The surface this binder covers is mixed. An exposed strand of the target runs through the middle, an acidic loop lies at one end, and a helix alongside offers both greasy and positively charged side chains. The target is cytokinin riboside 5'-monophosphate phosphoribohydrolase from the Bacteroidota/Chlorobiota group, an enzyme that releases active cytokinin from its nucleotide precursor. The binder is a 65-residue minibinder. Every structure and outcome below is computed, not measured: a structure prediction model expects these effects, and real binding may differ.

Target sequence: MPHRICVYCAASQRVAARYLQLAEQVGVRLAQAGYELIYGGGDVGLMGALARSVHRHGGRVVGVIPEALQEREGIAYELADALIVTQTLQERKAIMFTRADAFLVLPGGFGTLEEFMEVLTLRQLGYHHKPIVLLNYDGFFDLLLQFFAHLRRQHFVPARWPFTVASALDEAFALLERSLSSSADFSTG

Starting design: RRRPYFRIRLRLRKGRGRADDDKRDVILFLLSLFEPLFSEAIRRGDFEEAREILIQFIEAVQRIL

Modelled complex:
Amino acid sequence: MPHRICVYCAASQRVAARYLQLAEQVGVRLAQAGYELIYGGGDVGLMGALARSVHRHGGRVVGVIPEALQEREGIAYELADALIVTQTLQERKAIMFTRADAFLVLPGGFGTLEEFMEVLTLRQLGYHHKPIVLLNYDGFFDLLLQFFAHLRRQHFVPARWPFTVASALDEAFALLERSLSSSADFSTG
Amino acid sequence: RRRPYFRIRLRLRKGRGRADDDKRDVILFLLSLFEPLFSEAIRRGDFEEAREILIQFIEAVQRIL
């Protein structure tokens, strides 16, 4: 089976154009690597740019969207190869997590940070061993990482991060490929 | 009045392949929701509710298949 990459990213279109372009480039790289996209199922903002780019380059897209959002016109990416419609946000996150072999975190807002913090906490506590790559594009997450270092200095978190940081797209995909290649074949249930 | 227990739906785009993998994953997730609901109804002796949960689970799986 091809590896499934869960991408956490923003829905907003109000951000600088370079973030939308980043989402498009991520879509190209996912398709070229033969990875399946697992994502929030949206057709707007970075989510829409990502999904359409994967499809434009021959990749496969699986979206997971709550019914309340799916029912709103123009929100869901209706061309997804599979669209899983959940009742709750908790079900949405659980399905995205369970199906993924690895996580890629793009620039985003509170929703993206919430998803990142959940998956890294679960990894720290030993509930999973899936790779988590934080894409610190143009230093977007520098302040967050400085705060994490503060938490570490204050002994609130372990010395070893339960995720890896890439500064550029090429590095992010090199980390994903290396991490997924070094895993035993247990990732294919 | 009928309580809806399983409202997860799967929409597949025809001809895109891997539909069996998607169905499997959704059905296994539905099973994970079903087991604790059904077991709790059985434990409390609410066999009418347990029957309703089972019927709704079967219907949910059939919608995916």

In the starting design, a binder strand lines up with the target's exposed strand. The backbones of binder Arg9, Arg11 and Arg13 hydrogen-bond with those of target Val85, Leu83 and Asp81. Several binder arginines also reach acidic target residues: Arg7 meets Glu67, Arg11 meets Glu78 and Arg16 meets Asp81. The binder's first helix then presents Asp22 and Asp25 to a basic patch of target Arg4, Arg60 and Arg99, and Val26 and Phe29 to greasier ground around Ile84, Ala94 and Ile95.

Each round edits the best design so far, called the template. The starting design is the first template.

**Round 1: A60S**

The edit is A60S, in the binder's second helix. Ala60 has no steady contact with the target, so this swaps one small side chain for a slightly more polar one away from the interface.

The edited design is expected to bind about as well as the template, which stays as it was. Ser60 finds no steady target contact either, which probably explains why so little changes.

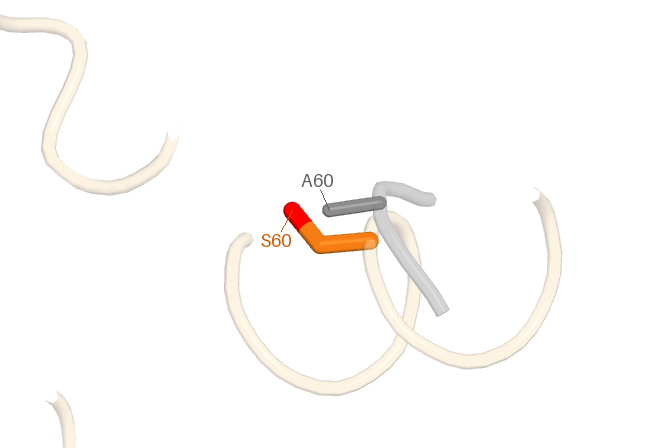
Close-up of A60S, with the old side chain in gray and the new one in orange; no target residue (these are blue in the close-ups) is near enough to be drawn. These views use one predicted model apiece and draw its polar contacts as dashes; the text follows the consensus of the predictions, so the two can differ.

**Round 2: R7Y**

The edit is R7Y, in the loop leading into the binder's strand. Arg7 forms a salt bridge with target Glu67 and rests against Gln87.

No real change in binding is expected, and the template is kept. Tyr7 replaces the salt bridge with a hydrogen bond to Glu67, lies against both Glu67 and Gln87, and adds backbone-to-backbone hydrogen bonding with Gln87. A polar aromatic side chain can apparently make up for the lost charge here.

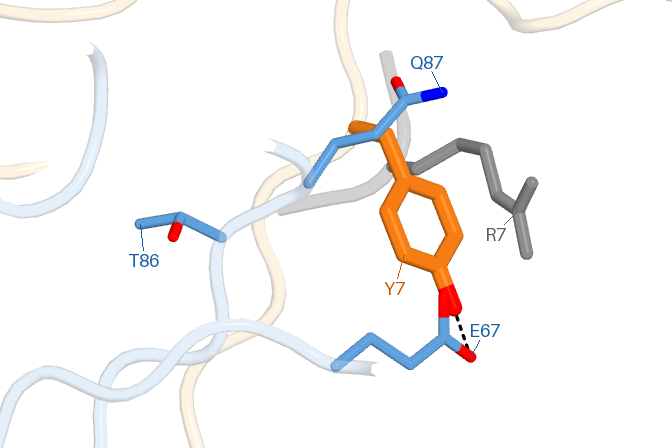
Close-up of R7Y, with target residues Glu67, Thr86 and Gln87.

**Round 3: D25F**

The edit is D25F, on the first helix. Asp25 forms salt bridges with target Arg4 and Arg99, so this gives up a negative charge in a basic patch for a large aromatic ring.

The edited design is expected to be a stronger binder, and it becomes the template. Phe25 lies against Ile84, Ile95, Thr98 and Arg99, while neighboring Asp21 picks up a salt bridge with Arg99. Phe29 loses its contact with Glu91. The likely reason is that a big greasy side chain suits the greasy surface beside those arginines better than a short acid does.

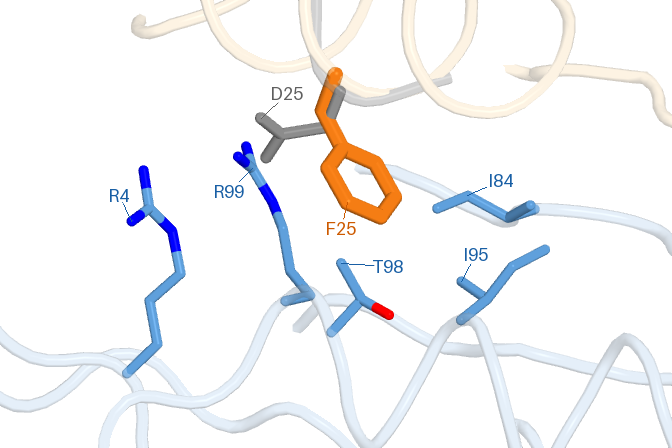
Close-up of D25F, with target residues Arg4, Ile84, Ile95, Thr98 and Arg99.

**Round 4: R16T and F25E**

Two edits come together. R16T alters a loop residue whose side chain forms a salt bridge with target Asp81 and sits against it. F25E replaces the ring that now covers Ile84, Ile95, Thr98 and Arg99 with an acid.

The pair is expected to be a far weaker binder, so the template stays. Thr16 still touches Asp81 but has no charge to pair with it. Glu25 forms salt bridges with Arg4 and Arg99, yet loses Ile84, Ile95 and Thr98. Gly17's backbone hydrogen bond to Arg60 and Asp21's salt bridge with Arg99 also go. Both edits remove something that fits its surroundings, and their shares can't be separated.

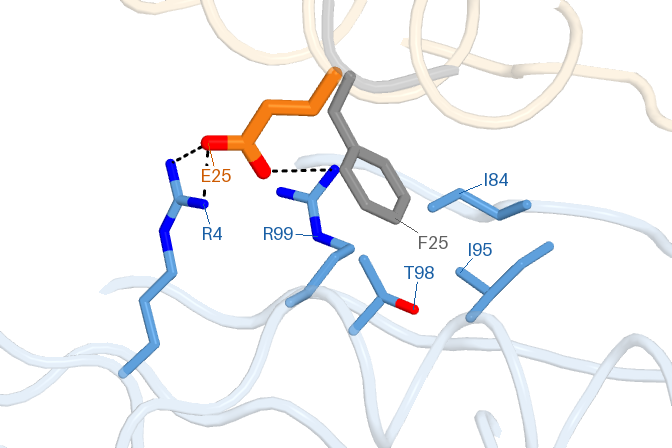
Close-up of F25E, with target residues Arg4, Ile84, Ile95, Thr98 and Arg99.

**Round 5: R16G, D21A and D22R**

R16G removes the side chain that pairs with target Asp81. D21A removes an acid that forms salt bridges with Arg4 and Arg99. D22R reverses the charge of a residue that forms salt bridges with Arg60 and Arg99, although it also sits near Glu36, an acid like itself.

Binding is expected to be far weaker, and the template is unchanged. The model reaches no reliable placement for this variant, so there are no new contacts to read. Charge offers a plausible reason: the edits strip or reverse three side chains that matched oppositely charged target residues.

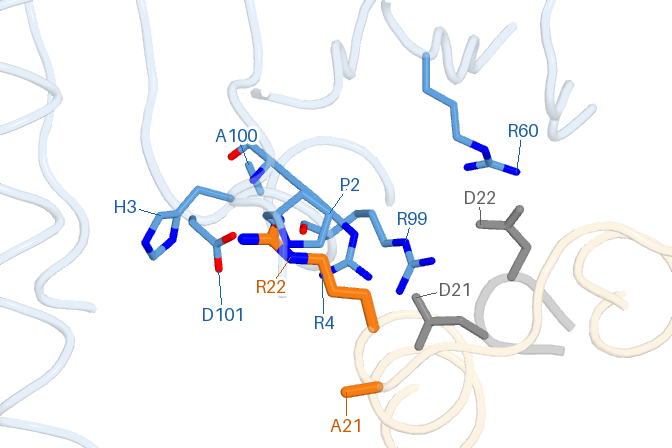
Close-up of D22R and D21A, with the variant laid onto the earlier design's pose, near target residues Pro2, His3, Arg4, Arg60, Arg99, Ala100 and Asp101.

**Round 6: Y5N, D21E and S39A**

Tyr5, in the leading loop, and Ser39, on the first helix, have no steady target contact. Asp21 forms salt bridges with target Arg4 and Arg99, and D21E lengthens that acid while keeping its charge.

The three together are expected to perform on a par with the template, which is retained. Asn5 and Ala39 still touch nothing steadily. Glu21 keeps Arg4, loses Arg99 and comes near Glu36, which has the same charge, while Asp22 gains contact with Ala82. Keeping the negative charge at position 21 may be why little is lost.

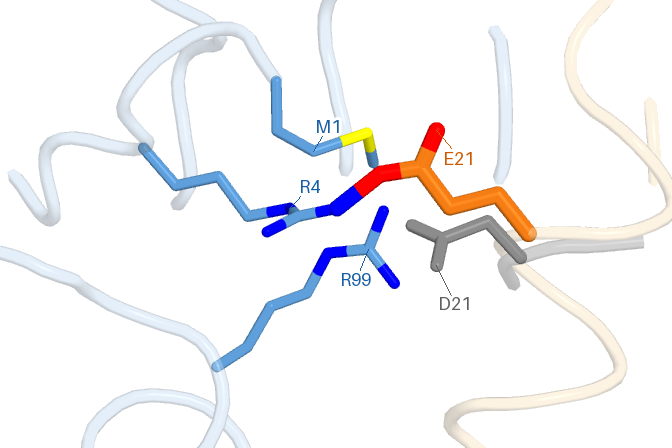
Close-up of D21E, with target residues Met1, Arg4 and Arg99.

**Round 7: R7D and G17P**

R7D reverses the charge of the side chain that pairs with target Glu67 and rests against Gln87. G17P changes a loop residue whose backbone hydrogen-bonds to Arg60.

This design is expected to be a stronger binder than the template and takes its place. Asp7 now sits near Glu67 with the same charge, but hydrogen-bonds to Gln87 and still rests against it. Pro17 keeps the backbone hydrogen bond to Arg60. Asp22 gains contact with Ala82, while Arg9 loses a hydrogen bond to Gln70 and Asp21 loses its salt bridge with Arg99. These contacts don't explain the gain, and neither edit can be given the credit.

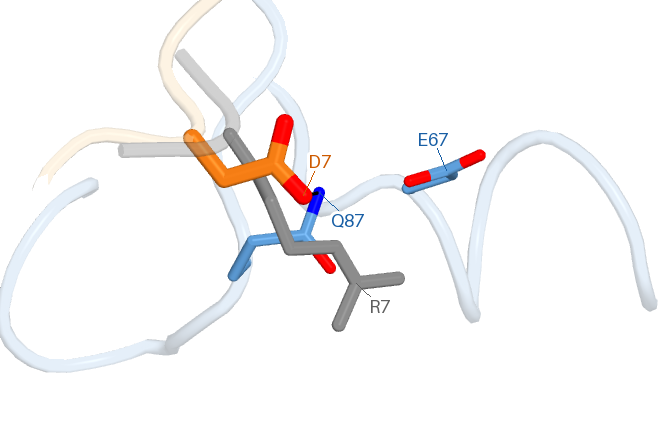
Close-up of R7D, with target residues Glu67 and Gln87.

**Round 8: P17A and F29L**

P17A alters the new loop proline, whose backbone hydrogen-bonds to target Arg60. F29L trims an aromatic side chain on the first helix that covers Ala94, Ile95 and Thr98.

The result is expected to be a weaker binder, and the template carries on. Ala17 keeps the backbone hydrogen bond. Leu29 reaches only Ile95, and Asp7 loses its hydrogen bond to Gln87. The smaller side chain at 29 covers less of the target helix, which is a likely cause, though P17A may contribute.

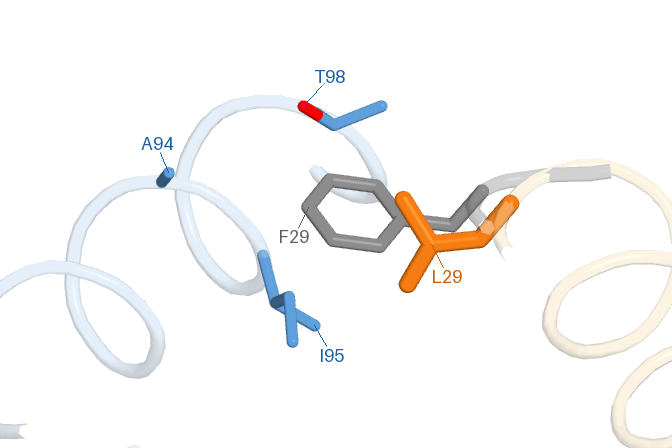
Close-up of F29L, with target residues Ala94, Ile95 and Thr98.

**Round 9: R11V and F25Q**

R11V is on the binder's strand, where Arg11 forms a salt bridge with target Glu78, rests against Leu83 and pairs with Leu83 through its backbone. F25Q replaces the ring over Ile84, Ile95, Thr98 and Arg99 with a polar side chain.

Together they are expected to make a far weaker binder, so the template holds. Val11 keeps only the backbone pairing, and Gln25 touches only Arg99. New contacts from Arg9 to Gln70 and from Asp21 to Arg4 don't make up the difference. The likely cost is a lost charge pair, lost greasy cover, or both.

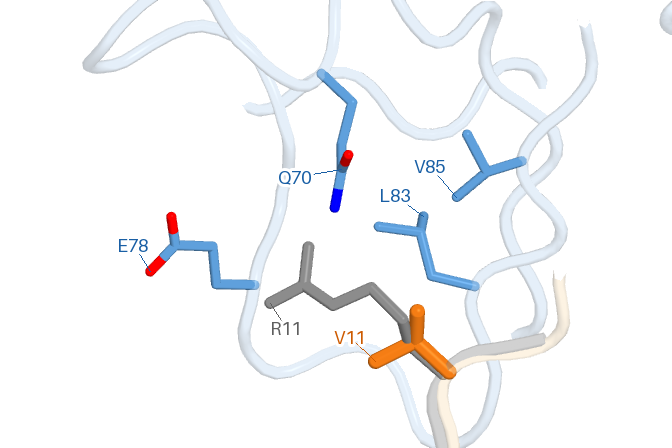
Close-up of R11V, with target residues Gln70, Glu78, Leu83 and Val85.

**Round 10: P4E, F25D and L31K**

Pro4 and Leu31 have no steady target contact. Phe25 has its usual four neighbors, Ile84, Ile95, Thr98 and Arg99, and F25D restores the acid of the starting design.

The trio is expected to be far weaker, and the template remains. Glu4 and Lys31 make no steady contact. Asp25 regains salt bridges with Arg4 and Arg99 but gives up Ile84, Ile95 and Thr98. Round 3 showed this same exchange in the other direction, so F25D probably accounts for part of the loss.

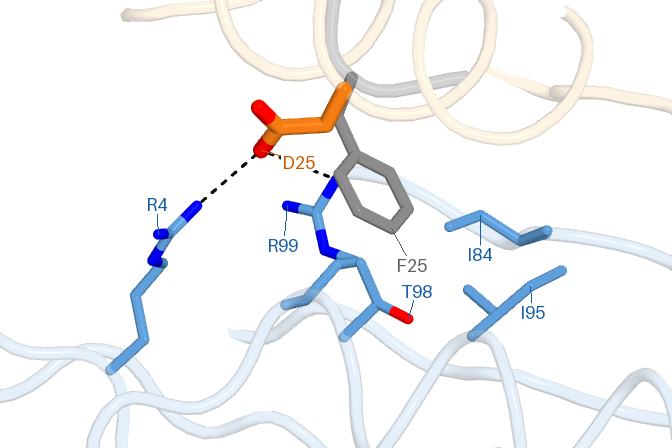
Close-up of F25D, with target residues Arg4, Ile84, Ile95, Thr98 and Arg99.

**Round 11: Y5N, R18G and A60G**

Tyr5 and Ala60 have no steady target contact. Arg18, in the loop before the first helix, sits against target Pro2 and Arg60 and forms a salt bridge with Glu36, but its charge matches that of Arg60. R18G removes the side chain entirely.

This combination is expected to be a stronger binder, and it is the new template. Gly18 makes a backbone hydrogen bond to Arg60, and Asp21 forms salt bridges with both Arg4 and Arg99. Asn5 and Gly60 touch nothing steadily. Relief from the matching charge beside Arg60 is a plausible reason, though no variant isolates R18G.

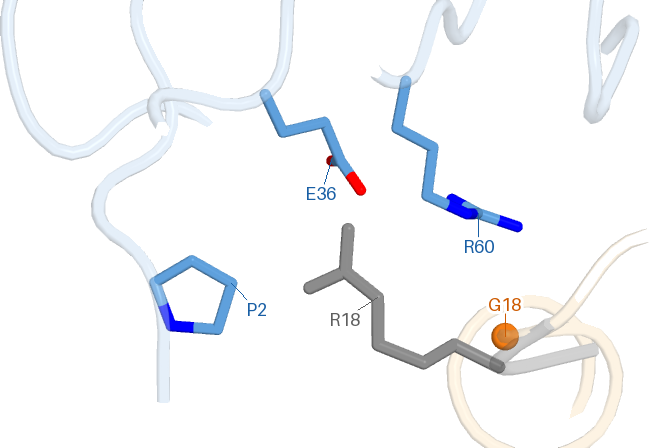
Close-up of R18G, with target residues Pro2, Glu36 and Arg60.

**Round 12: R9F and F25L**

In the current template, Arg9 forms a salt bridge with target Glu67 and pairs with Val85 through its backbone. R9F swaps that charge for a ring, and F25L swaps a ring for a smaller greasy side chain.

A far weaker binder is expected, and the template is kept. Phe9 holds the backbone pairing and lies against Val85, but has no charge for Glu67. Leu25 keeps Ile95, Thr98 and Arg99 and loses Ile84. Asp21 also loses Arg99. The missing charge at 9 and the smaller side chain at 25 are both reasonable suspects.

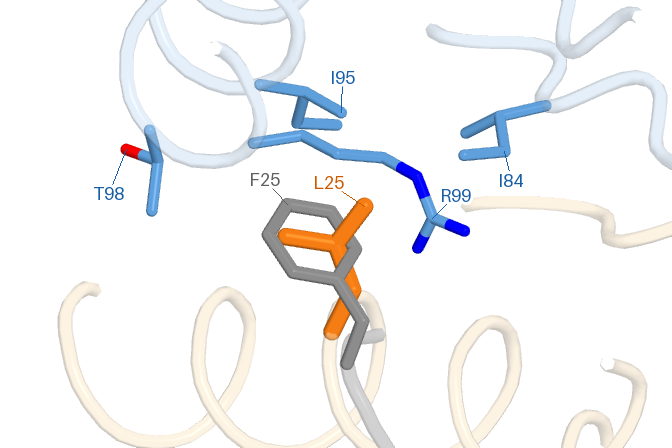
Close-up of F25L, with target residues Ile84, Ile95, Thr98 and Arg99.

**Round 13: I8T, L12Q and R13L**

Ile8 rests against target Thr86, Glu91 and Ile95, and Leu12 against Ala82. Arg13's side chain hydrogen-bonds to the backbone of Leu79 and lies along Leu79, Ala80 and Asp81, while its own backbone pairs with Asp81.

The triple edit is expected to be a far weaker binder, leaving the template in place. The model can't place it reliably, so its contacts are unknown. The polarity looks wrong in each case: two greasy side chains turn polar, and a positive one beside Asp81 turns greasy.

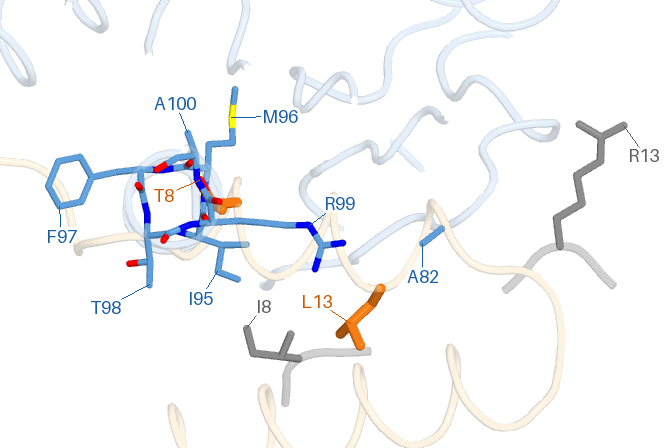
Close-up of R13L and I8T, with the variant laid onto the earlier design's pose, near target residues Ala82, Ile95, Met96, Phe97, Thr98, Arg99 and Ala100.

**Round 14: R16K, F34K and E35D**

R16K keeps the positive charge of the side chain that pairs with target Asp81. Phe34 and Glu35, on the first helix, have no steady target contact.

Despite those mild-looking contacts, binding is expected to be far weaker, and the template stands. Once more there is no dependable placement to examine. Charge at 16 is preserved, so it can't explain the loss, and the contacts don't show which edit is responsible.

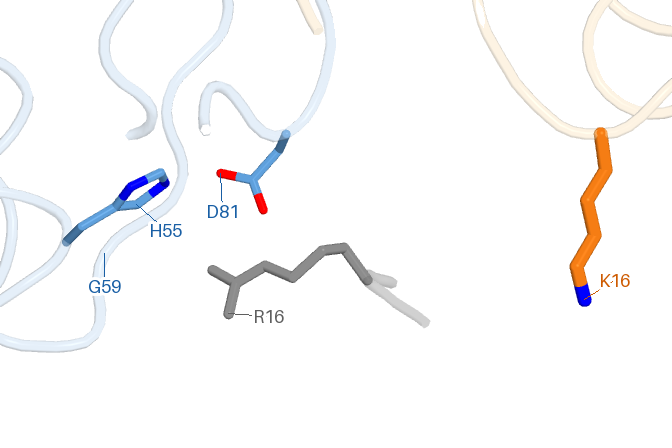
Close-up of R16K, with the variant laid onto the earlier design's pose, near target residues His55, Gly59 and Asp81.

**Round 15: D7N**

The edit is D7N. Asp7 sits near target Glu67, an acid like itself, makes a backbone hydrogen bond to Gln87 and rests against that residue.

The edited design is expected to be level with the template, which doesn't change. Asn7 keeps both contacts with Gln87 and removes the matching charge near Glu67, while Arg9 gains contact with Val85. That matching charge therefore seems to cost little.

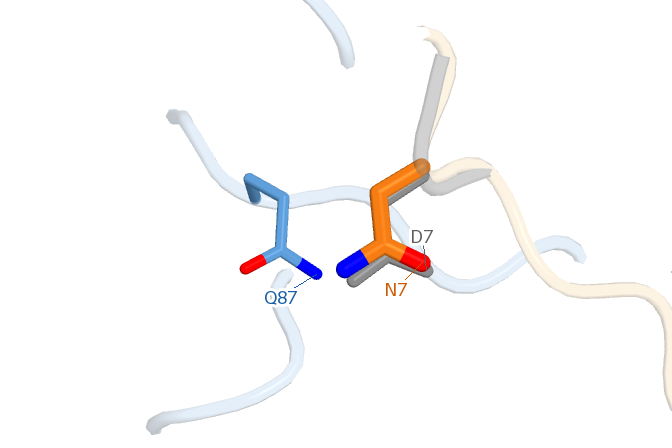
Close-up of D7N, with target residue Gln87.

**Round 16: L10W and R16Y**

Leu10, on the binder's strand, makes only light contact with target Ala82, Leu83 and Ile84. Arg16 has its salt bridge with Asp81. The edits put a large aromatic side chain at each position.

The pair is expected to be a far weaker binder, and the template is retained. No trustworthy placement emerges, so the new contacts can't be described. Tyr16 has no positive charge for Asp81, and Trp10 is much bulkier than leucine; either could matter.

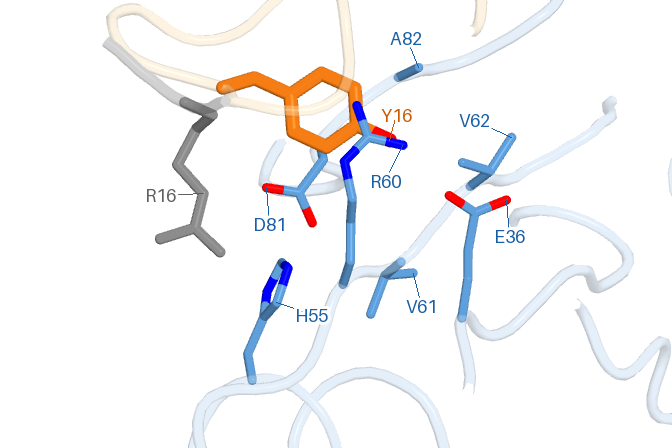
Close-up of R16Y, with the variant laid onto the earlier design's pose, near target residues Glu36, His55, Arg60, Val61, Val62, Asp81 and Ala82.

**Round 17: D7A, L10A and R11N**

Asp7 has its contacts with target Gln87, Leu10 its light touch on Ala82, Leu83 and Ile84, and Arg11 its salt bridge with Glu78 and backbone pairing with Leu83.

These edits are expected to give a far weaker binder, so the template is unchanged. Ala7 still rests against Gln87 but loses the backbone hydrogen bond. Ala10 lightly meets Leu83 and Ile84, and Asn11 keeps only its backbone pairing. Arg9 gains contacts with Gln70 and Val85, but they don't compensate. Losing the charge that pairs with Glu78 is a likely part of the cost.

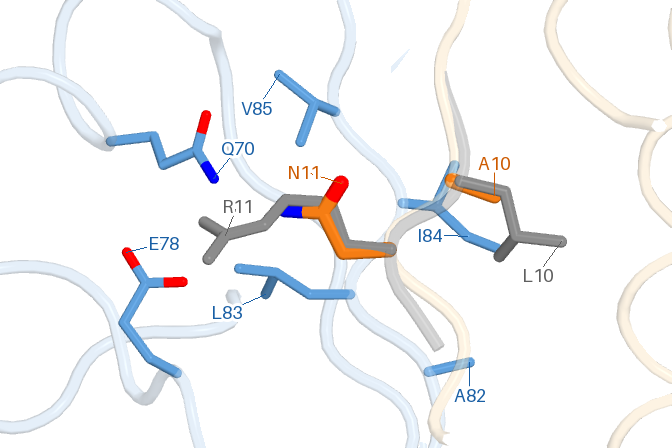
Close-up of R11N and L10A, with target residues Gln70, Glu78, Ala82, Leu83, Ile84 and Val85.

**What this target wants from a binder**

The best design overall is the template set in round 11. It carries Y5N, R7D, G17P, R18G, D25F and A60G, and is expected to be a far stronger binder than the starting design.

Final design: RRRPNFDIRLRLRKGRPGADDDKRFVILFLLSLFEPLFSEAIRRGDFEEAREILIQFIEGVQRIL

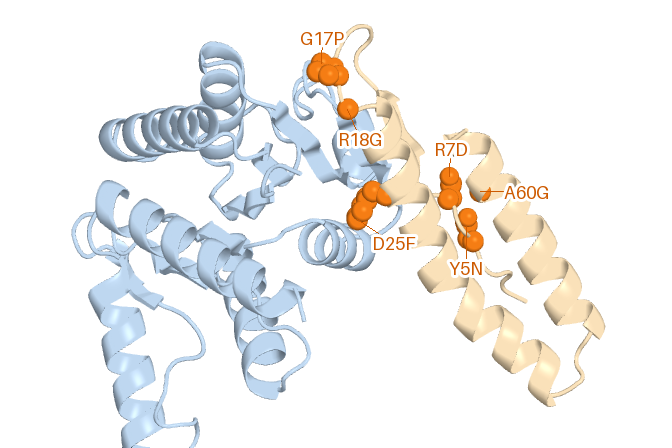
The whole final complex, with the target in pale blue, the binder in pale orange and the side chains that differ from the start as orange spheres.

The predictions favor a large aromatic side chain at position 25, against target Ile84, Ile95, Thr98 and Arg99. Phenylalanine beats aspartate there when changed alone. Glutamate, glutamine and leucine appear only in weaker combinations, so the case against them is less certain. Phenylalanine also looks preferable to leucine at 29, with the same caution.

On the strand, the predictions favor backbone pairing with target residues 81 to 85, plus arginines at 9, 11 and 13 facing Glu67, Glu78 and the Leu79 to Asp81 loop. Designs that keep the pairing at 9 or 11 but lose the arginine are expected to be far weaker, always alongside other edits. Greasy side chains at 8 and 12 seem worth keeping too.

Arginine at 16, beside Asp81, is best left alone: threonine, glycine, lysine and tyrosine all appear in far weaker designs, though never by themselves. Acids at 21 and 22 suit the target's Arg4, Arg60 and Arg99, and glutamate at 21 seems tolerable. Near Arg60, a small residue at 18 looks better than another positive charge. Position 7 is forgiving, since tyrosine matches arginine there and asparagine matches aspartate.

The main things to avoid are polar or acidic replacements for the ring at 25, and loss of the positive charges that face the target's acids.